Side-chain variants of a nanobody against the heme-degrading monooxygenase HmoA

The target is HmoA from Pseudomonadota: MTEPSDNSRIYRLDKFVVPNPARGEFLARVRETHQLLKELPGFIRDFLMERSHTDDSFILVTLVEWQDEESIRNARAAVMDMHRKTEFDTREILARLGIEADIGNYRIAGD

The starting nanobody, numbered sequentially along the chain, is: QLQLVESGGGLVQAGGSLRLSCTASGSTSWMGWFRQGPGKEREFVASIVISNGKTYYADSVKGRFTISRDNAKNTLYLQMNSLKSEDTAVYYCAAVPAGNPDKVKFHWGKGTRVTVSS

Computed backbone of the complex, before any changes:
């Protein structure tokens, strides 16, 4: 049962089209990032979901529920800092592995 | 719609060099080269992030290939030196349009064929 509407809640949904050979490396990176997110203030829950797409690819959808806009802004900063410290570049990984992405922040549709 | 036009492919002896070009019809946030050899899947070769100029290379081409761009002409280059028979492939230019950081959708050129003879 969903809690009463809270218009401060933000949901980040990322949709990735992932070539099958990229599965291992990409999922490892996604799981690593989500482990960081679970430790941040305002994190509520996450889901990693997948479905087949073509014979050679699958769709990965990641969803993270955040308490408010401040929480997701802080999370973005923390992930960027982690990437800087580890010399990880998200655009390089997506391009090298042939992964397409569609990223958005959502609120619950209002009444 | 973003269009990409490659040129510069051809036949070259092993150890030789070629320079590929790709002109984009509009603003991009990322450009790169992929290649597909006979009977192989398409693989990444090199890329450049437009905002900061950072370049990335597949291990198989590091030290031999150099990616660069001319922002005024909106043109991407791949200088390929010390070519090997394993470099034989159709080379594709790829780009992501500027303007929406939340969408990574590759636009592809038609490709230019590189054949390296031994």

Every verdict on binding comes from a predicted interface, so structures and outcomes alike are computed rather than measured.

The first mutant, Ser29→Asp, is predicted to bind better than the starting nanobody. Ser29, in the binder's first hypervariable loop, has no stable partner, whereas aspartate forms a salt bridge with Arg91 on a target helix. Binder Val104 also gains contact with target Leu94. The charge pairing probably explains the gain, and this mutant becomes the parent sequence, the base for further mutations.

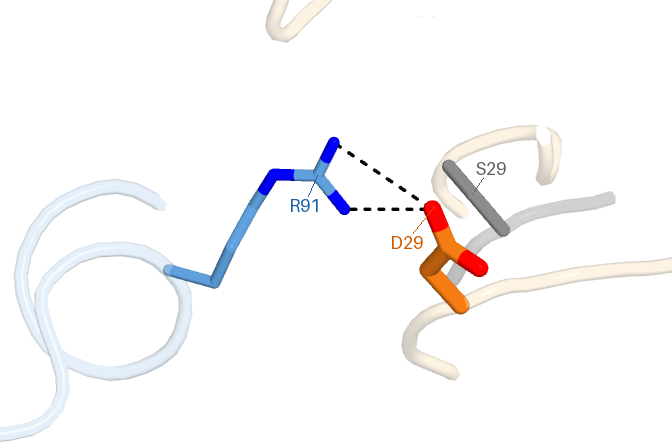
Ser29→Asp beside target Arg91, with the old side chain gray, the new one orange and the target blue. In every panel, a dashed line is a polar contact in that particular model; the description keeps to bonds found in a majority of the models.

When Asp29→Ser and Asp102→Leu are introduced into the parent sequence, predicted binding declines. In the parent, binder Asp29 pairs with target Arg91, and binder Asp102 lies against target Ile103, their backbones hydrogen bonded. The mutant cannot be placed reliably on the target. Undoing the salt bridge plausibly contributes, but the leucine's share is unknown.

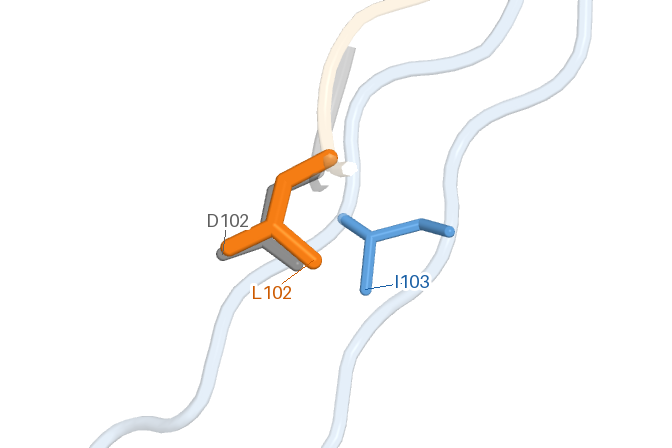
Asp102→Leu beside target Ile103.

Within the binder's third hypervariable loop, Pro101→Ile decreases the expected affinity. The proline only grazes target Arg91, and the mutant has no dependable modelled position, so contacts do not explain the loss. The rigid proline ring may help shape the loop.

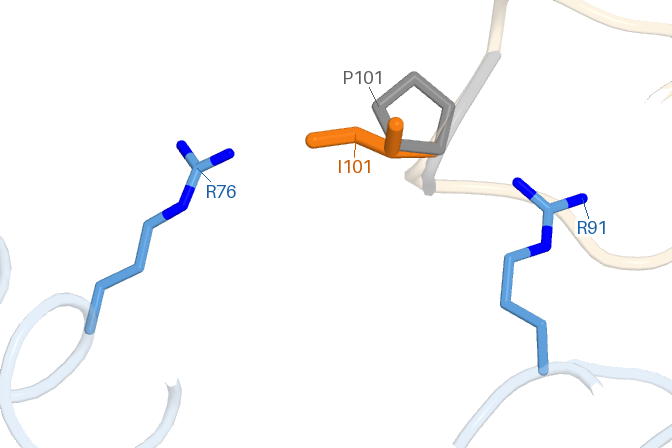
Pro101→Ile with target Arg76 and Arg91.

The complex bearing Tyr56→Lys and Lys103→Asn is predicted to be about as tight as the parent's. Binder Tyr56, at the edge of the second hypervariable loop, rests on target Glu92, and lysine adds a salt bridge to that contact. Binder Asn103, however, gives up a salt bridge to target Asp102, and those from binder Asp29 and Lys105 also disappear. Gains and losses may cancel, and neither mutation is kept.

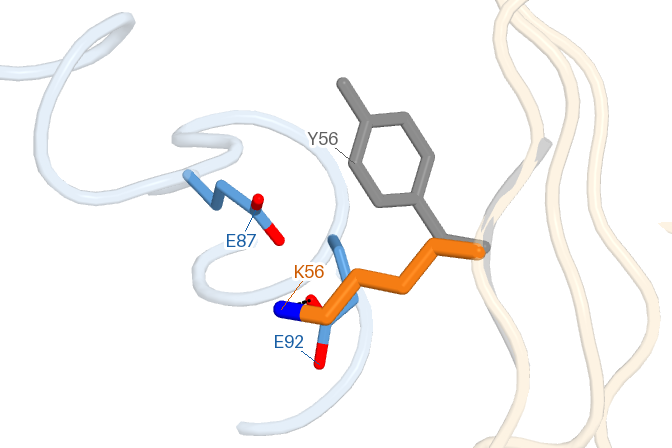
Tyr56→Lys with target Glu87 and Glu92, the old binder superimposed on the new pose.

Set against the parent sequence, Val96→Ile has a large predicted advantage. At the base of the third loop, valine only brushes target Arg91, and isoleucine brushes Ala95 as well, too little to explain the gain directly. Elsewhere, the backbone of binder Pro101 gains a hydrogen bond to target Arg91, and binder Val104 trades contact with target Leu94 for Glu100. The extra methylene group may therefore seat the loop better. This mutant becomes the parent.

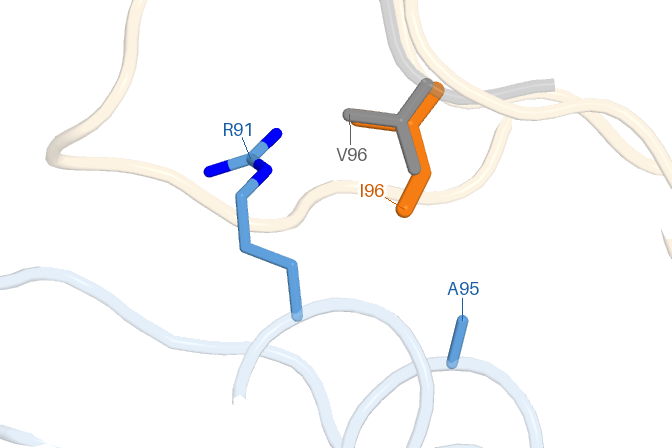
Val96→Ile with target Arg91 and Ala95.

For Phe106→Leu, the prediction is essentially no change. Near the end of the third loop, phenylalanine covers target Ala95, Gly98 and Glu100, with a backbone hydrogen bond to the last. Leucine keeps only the Ala95 contact, and binder Lys105 loses its salt bridge, although binder Val104 regains target Leu94. The thinner contacts do not readily explain a tie. Phenylalanine stays.

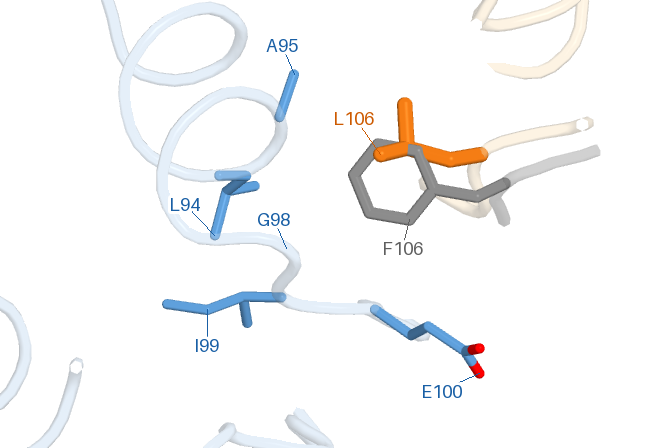
Phe106→Leu with target Leu94, Ala95, Gly98, Ile99 and Glu100.

When Pro97→Ala and Val104→Ile enter the parent sequence together, modelled binding improves. Neither proline nor alanine at binder position 97 makes lasting contact with the target. Isoleucine retains valine's packing against target Glu100 and Ala101 and its backbone pairing with Ala101, while also reaching Arg91 and Leu94 on the helix. Fuller packing between helix and strand is a plausible cause, though neither mutation is tested alone. Both are carried forward.

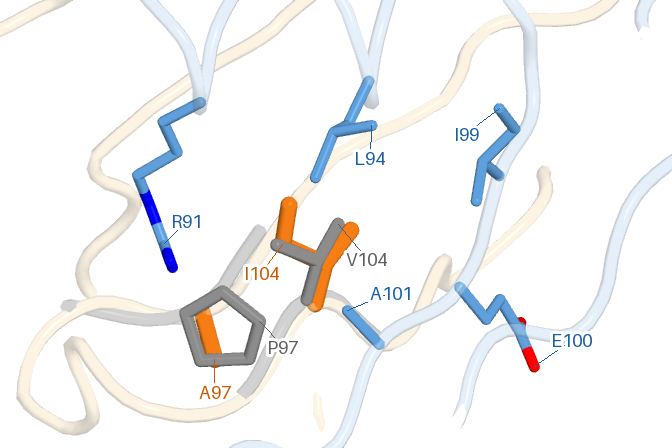
Val104→Ile and Pro97→Ala with target Arg91, Leu94, Ile99, Glu100 and Ala101.

On its own, Tyr56→Lys leaves the predicted affinity about the same. Where tyrosine leans on target Glu92, lysine forms a salt bridge with it and a hydrogen bond to the backbone of target Glu87. The binder shifts, however: its Trp30 finds new partners, its Asp29 loses target Arg91, and its Phe44 leaves target Arg96. One ion pair seems to be traded for another, and the parent is retained.

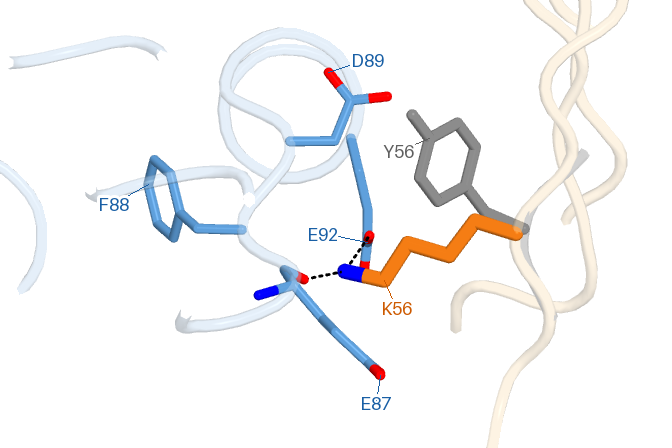
Tyr56→Lys with target Glu87, Phe88, Asp89 and Glu92, the old binder superimposed on the new pose.

The complex bearing Phe106→Val is predicted to be far looser than the parent's. The aromatic ring spans target Ala95, Gly98, Ile99 and Glu100, where the helix turns into a strand, while valine scarcely reaches Glu100. The backbones of binder Pro101 and Lys103 also lose their hydrogen bonds to target Arg91. Valine is apparently too short to anchor the loop here.

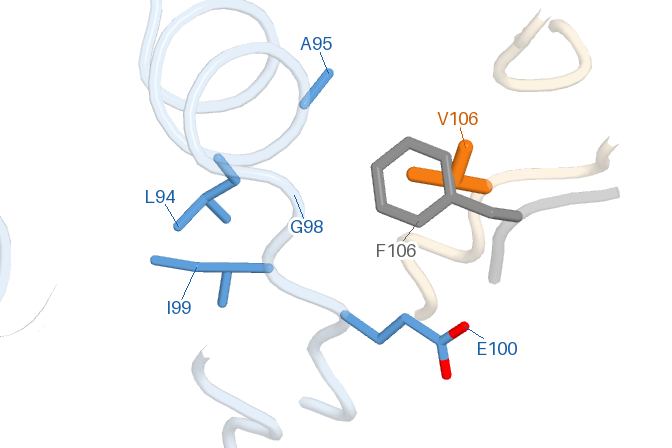
Phe106→Val with target Leu94, Ala95, Gly98, Ile99 and Glu100.

Between Tyr56→Glu and the parent sequence, the computed advantage goes to the parent. Glutamate abandons tyrosine's contact with target Glu92 and pairs with target Arg96, while binder Lys54 pairs with Glu92. These new salt bridges may not repay the lost aromatic packing and the cost of stripping water from charged groups.

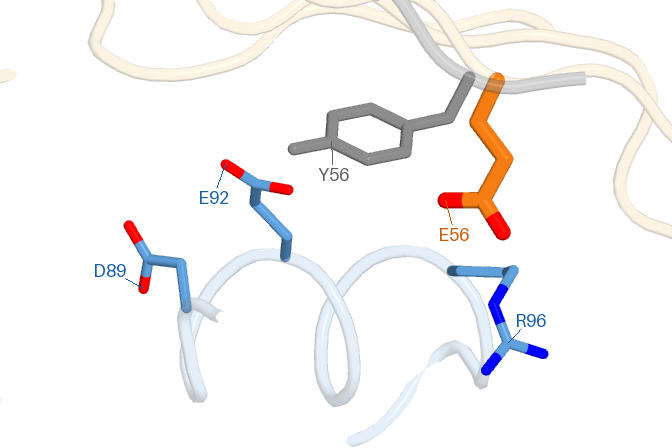
Tyr56→Glu with target Asp89, Glu92 and Arg96.

The verdict on Lys103→Ile is weaker predicted binding. Isoleucine still lies against target Asp102, but the backbone hydrogen bond to target Arg91 is lost, as is the salt bridge from binder Lys105 to target Glu100. A branched, nonpolar side chain probably suits this acidic stretch of strand less well than a flexible, polar one.

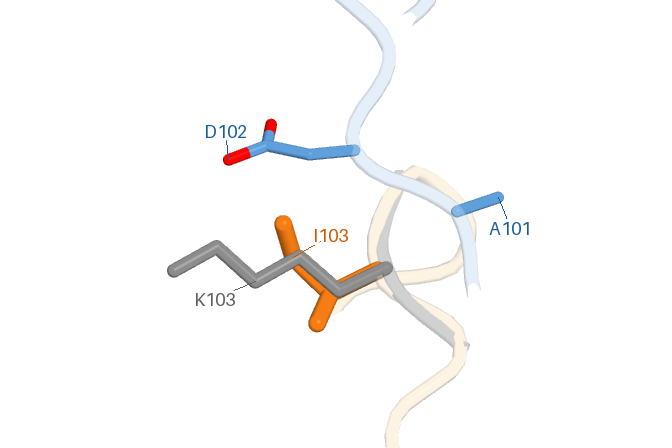
Lys103→Ile with target Ala101 and Asp102.

When Asp102→Thr and Phe106→Gln are introduced, predicted binding declines steeply. Threonine preserves aspartate's packing and backbone pairing with target Ile103. Glutamine touches target Ala95 and hydrogen bonds to its backbone, but leaves target Gly98, Ile99 and Glu100 uncovered, and the loop's hold on target Arg91 loosens. The contacts point toward the missing ring, although the two effects are not separated.

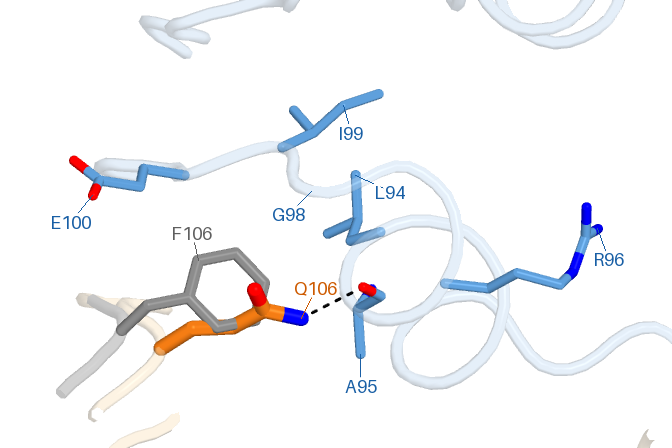
Phe106→Gln with target Leu94, Ala95, Arg96, Gly98, Ile99 and Glu100.

Together, Ile104→Asn and Phe106→Ser greatly decrease the binder's expected affinity. The two parent side chains cover much of the target surface from Arg91 to Ala101, and with small polar replacements no convincing bound arrangement emerges. The pair probably removes the hydrophobic center of the interface.

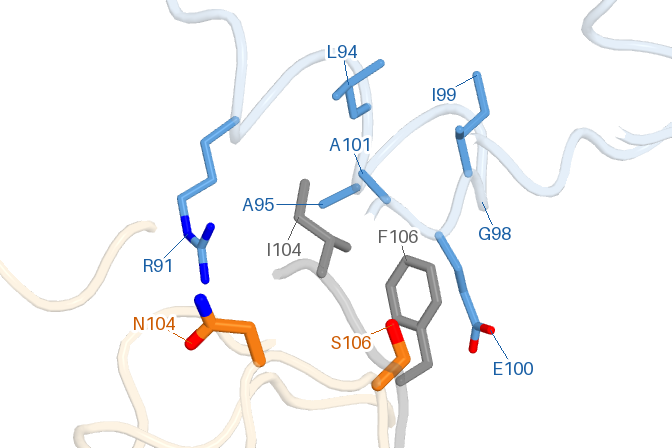
Ile104→Asn and Phe106→Ser with target Arg91, Leu94, Ala95 and Gly98 through Ala101, the mutant superimposed on the parent's pose.

With Pro101→Ser and Phe106→Pro, the modelled complex is much looser than the parent's. Serine loses the backbone hydrogen bond to target Arg91 and merely skims target Ile103. Proline at binder position 106 contacts only target Ala95, and the backbone bond to target Glu100 is gone, as might be expected of a residue without an amide hydrogen. Binder Val49 and Tyr56 also leave target Glu92. Either mutation could reshape the loop.

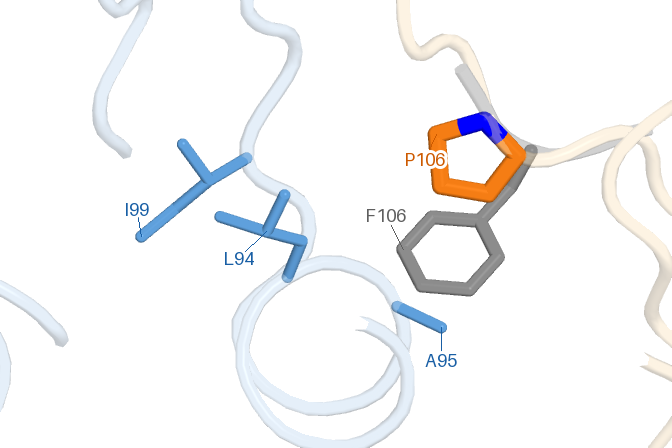
Phe106→Pro with target Leu94, Ala95 and Ile99, the old binder superimposed on the new pose.

Phe106→Leu, now compared with a parent containing Ala97 and Ile104, is at a predicted disadvantage. Leucine keeps target Ala95, Gly98 and the backbone bond to Glu100, but no longer packs against Ile99 or Glu100. Binder Ile104 and Lys105 also lose their contacts with target Glu100. Since the same mutation tied earlier, tolerance for leucine seems to depend on the rest of the loop.

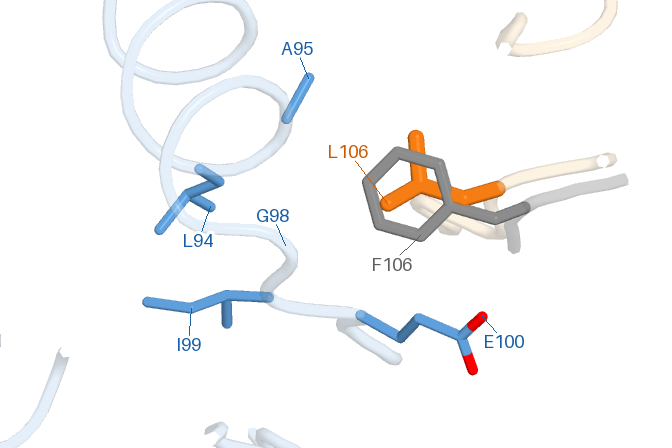
Phe106→Leu with target Leu94, Ala95, Gly98, Ile99 and Glu100.

For Ile104→Tyr, the prediction is much worse binding. Tyrosine retains target Arg91, Leu94 and Ala101, including the backbone pairing, but loses Glu100. Around it, binder Pro101 and Lys103 release target Arg91, and binder Lys105 loses its salt bridge. The bulky ring may push neighboring residues out of position.

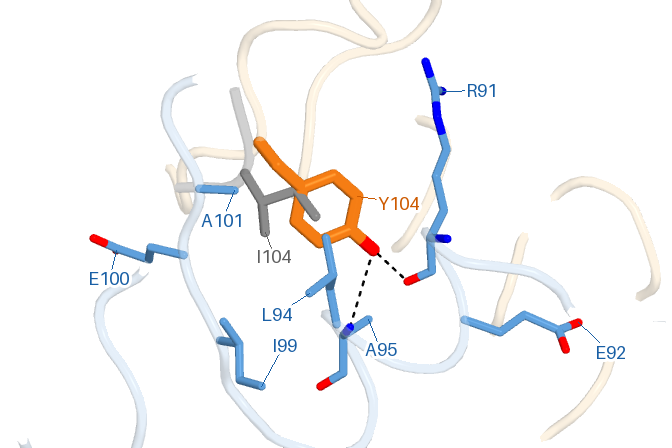
Ile104→Tyr with target Arg91, Glu92, Leu94, Ala95 and Ile99 through Ala101.

When Phe106→Arg is placed in the parent sequence, computed binding falls sharply. Arginine lies along target Ala95 and Gly98 and hydrogen bonds to the Ala95 backbone, but it forfeits phenylalanine's contacts with Ile99 and Glu100, and forms no salt bridge with that glutamate. Binder Pro101, Lys103 and Ile104 all lose target Arg91. A long, charged side chain appears a poor substitute for a flat, nonpolar ring.

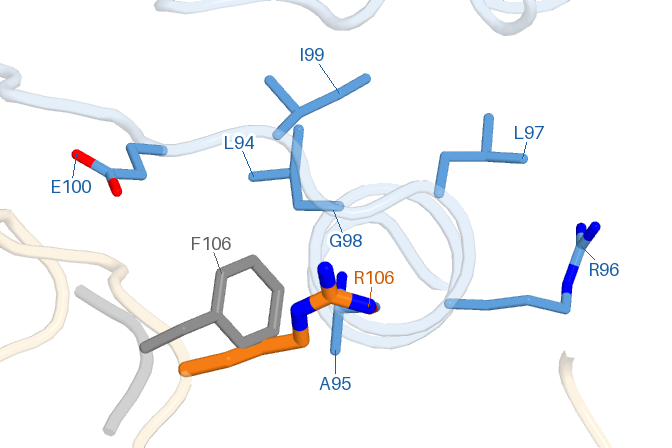
Phe106→Arg with target Leu94 through Glu100.

The best design of the series carries Ser29→Asp, Val96→Ile, Pro97→Ala and Val104→Ile. It is predicted to bind far better than the starting nanobody, and its interface is modelled with moderate confidence.

Its sequence is: QLQLVESGGGLVQAGGSLRLSCTASGSTDWMGWFRQGPGKEREFVASIVISNGKTYYADSVKGRFTISRDNAKNTLYLQMNSLKSEDTAVYYCAAIAAGNPDKIKFHWGKGTRVTVSS

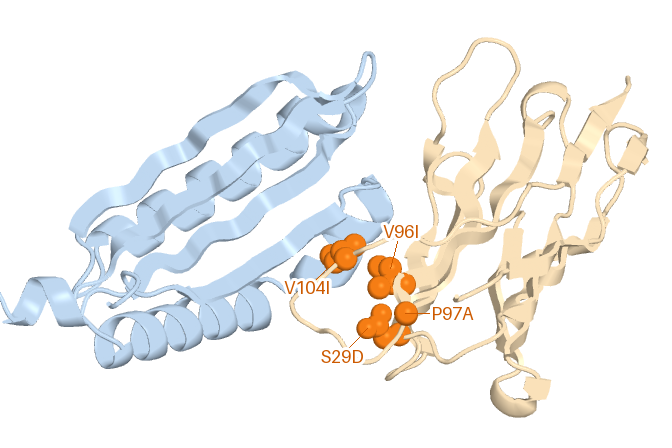
The whole final complex, with the target pale blue, the binder pale orange and side chains that differ from the start as orange spheres.

The predictions favor a binder whose third loop carries the interface, pairing its backbone at positions 102 and 104 with target Ile103 and Ala101. In that loop they favor phenylalanine at 106 over the turn from helix to strand, a medium aliphatic side chain at 104 (isoleucine, tested alongside Ala97), and isoleucine at 96 and proline at 101, probably for loop shape. Around this center, binder Asp29 complements target Arg91, while binder Lys103 and Lys105 face target Asp102 and Glu100. Binder position 56 accepts tyrosine or lysine opposite target Glu92.

On the binder, the predictions disfavor glutamate at 56, isoleucine at 101 or 103, tyrosine at 104, and short or charged replacements for Phe106. Added polar contacts bring no predicted gain when they cost existing packing or the hold on target Arg91.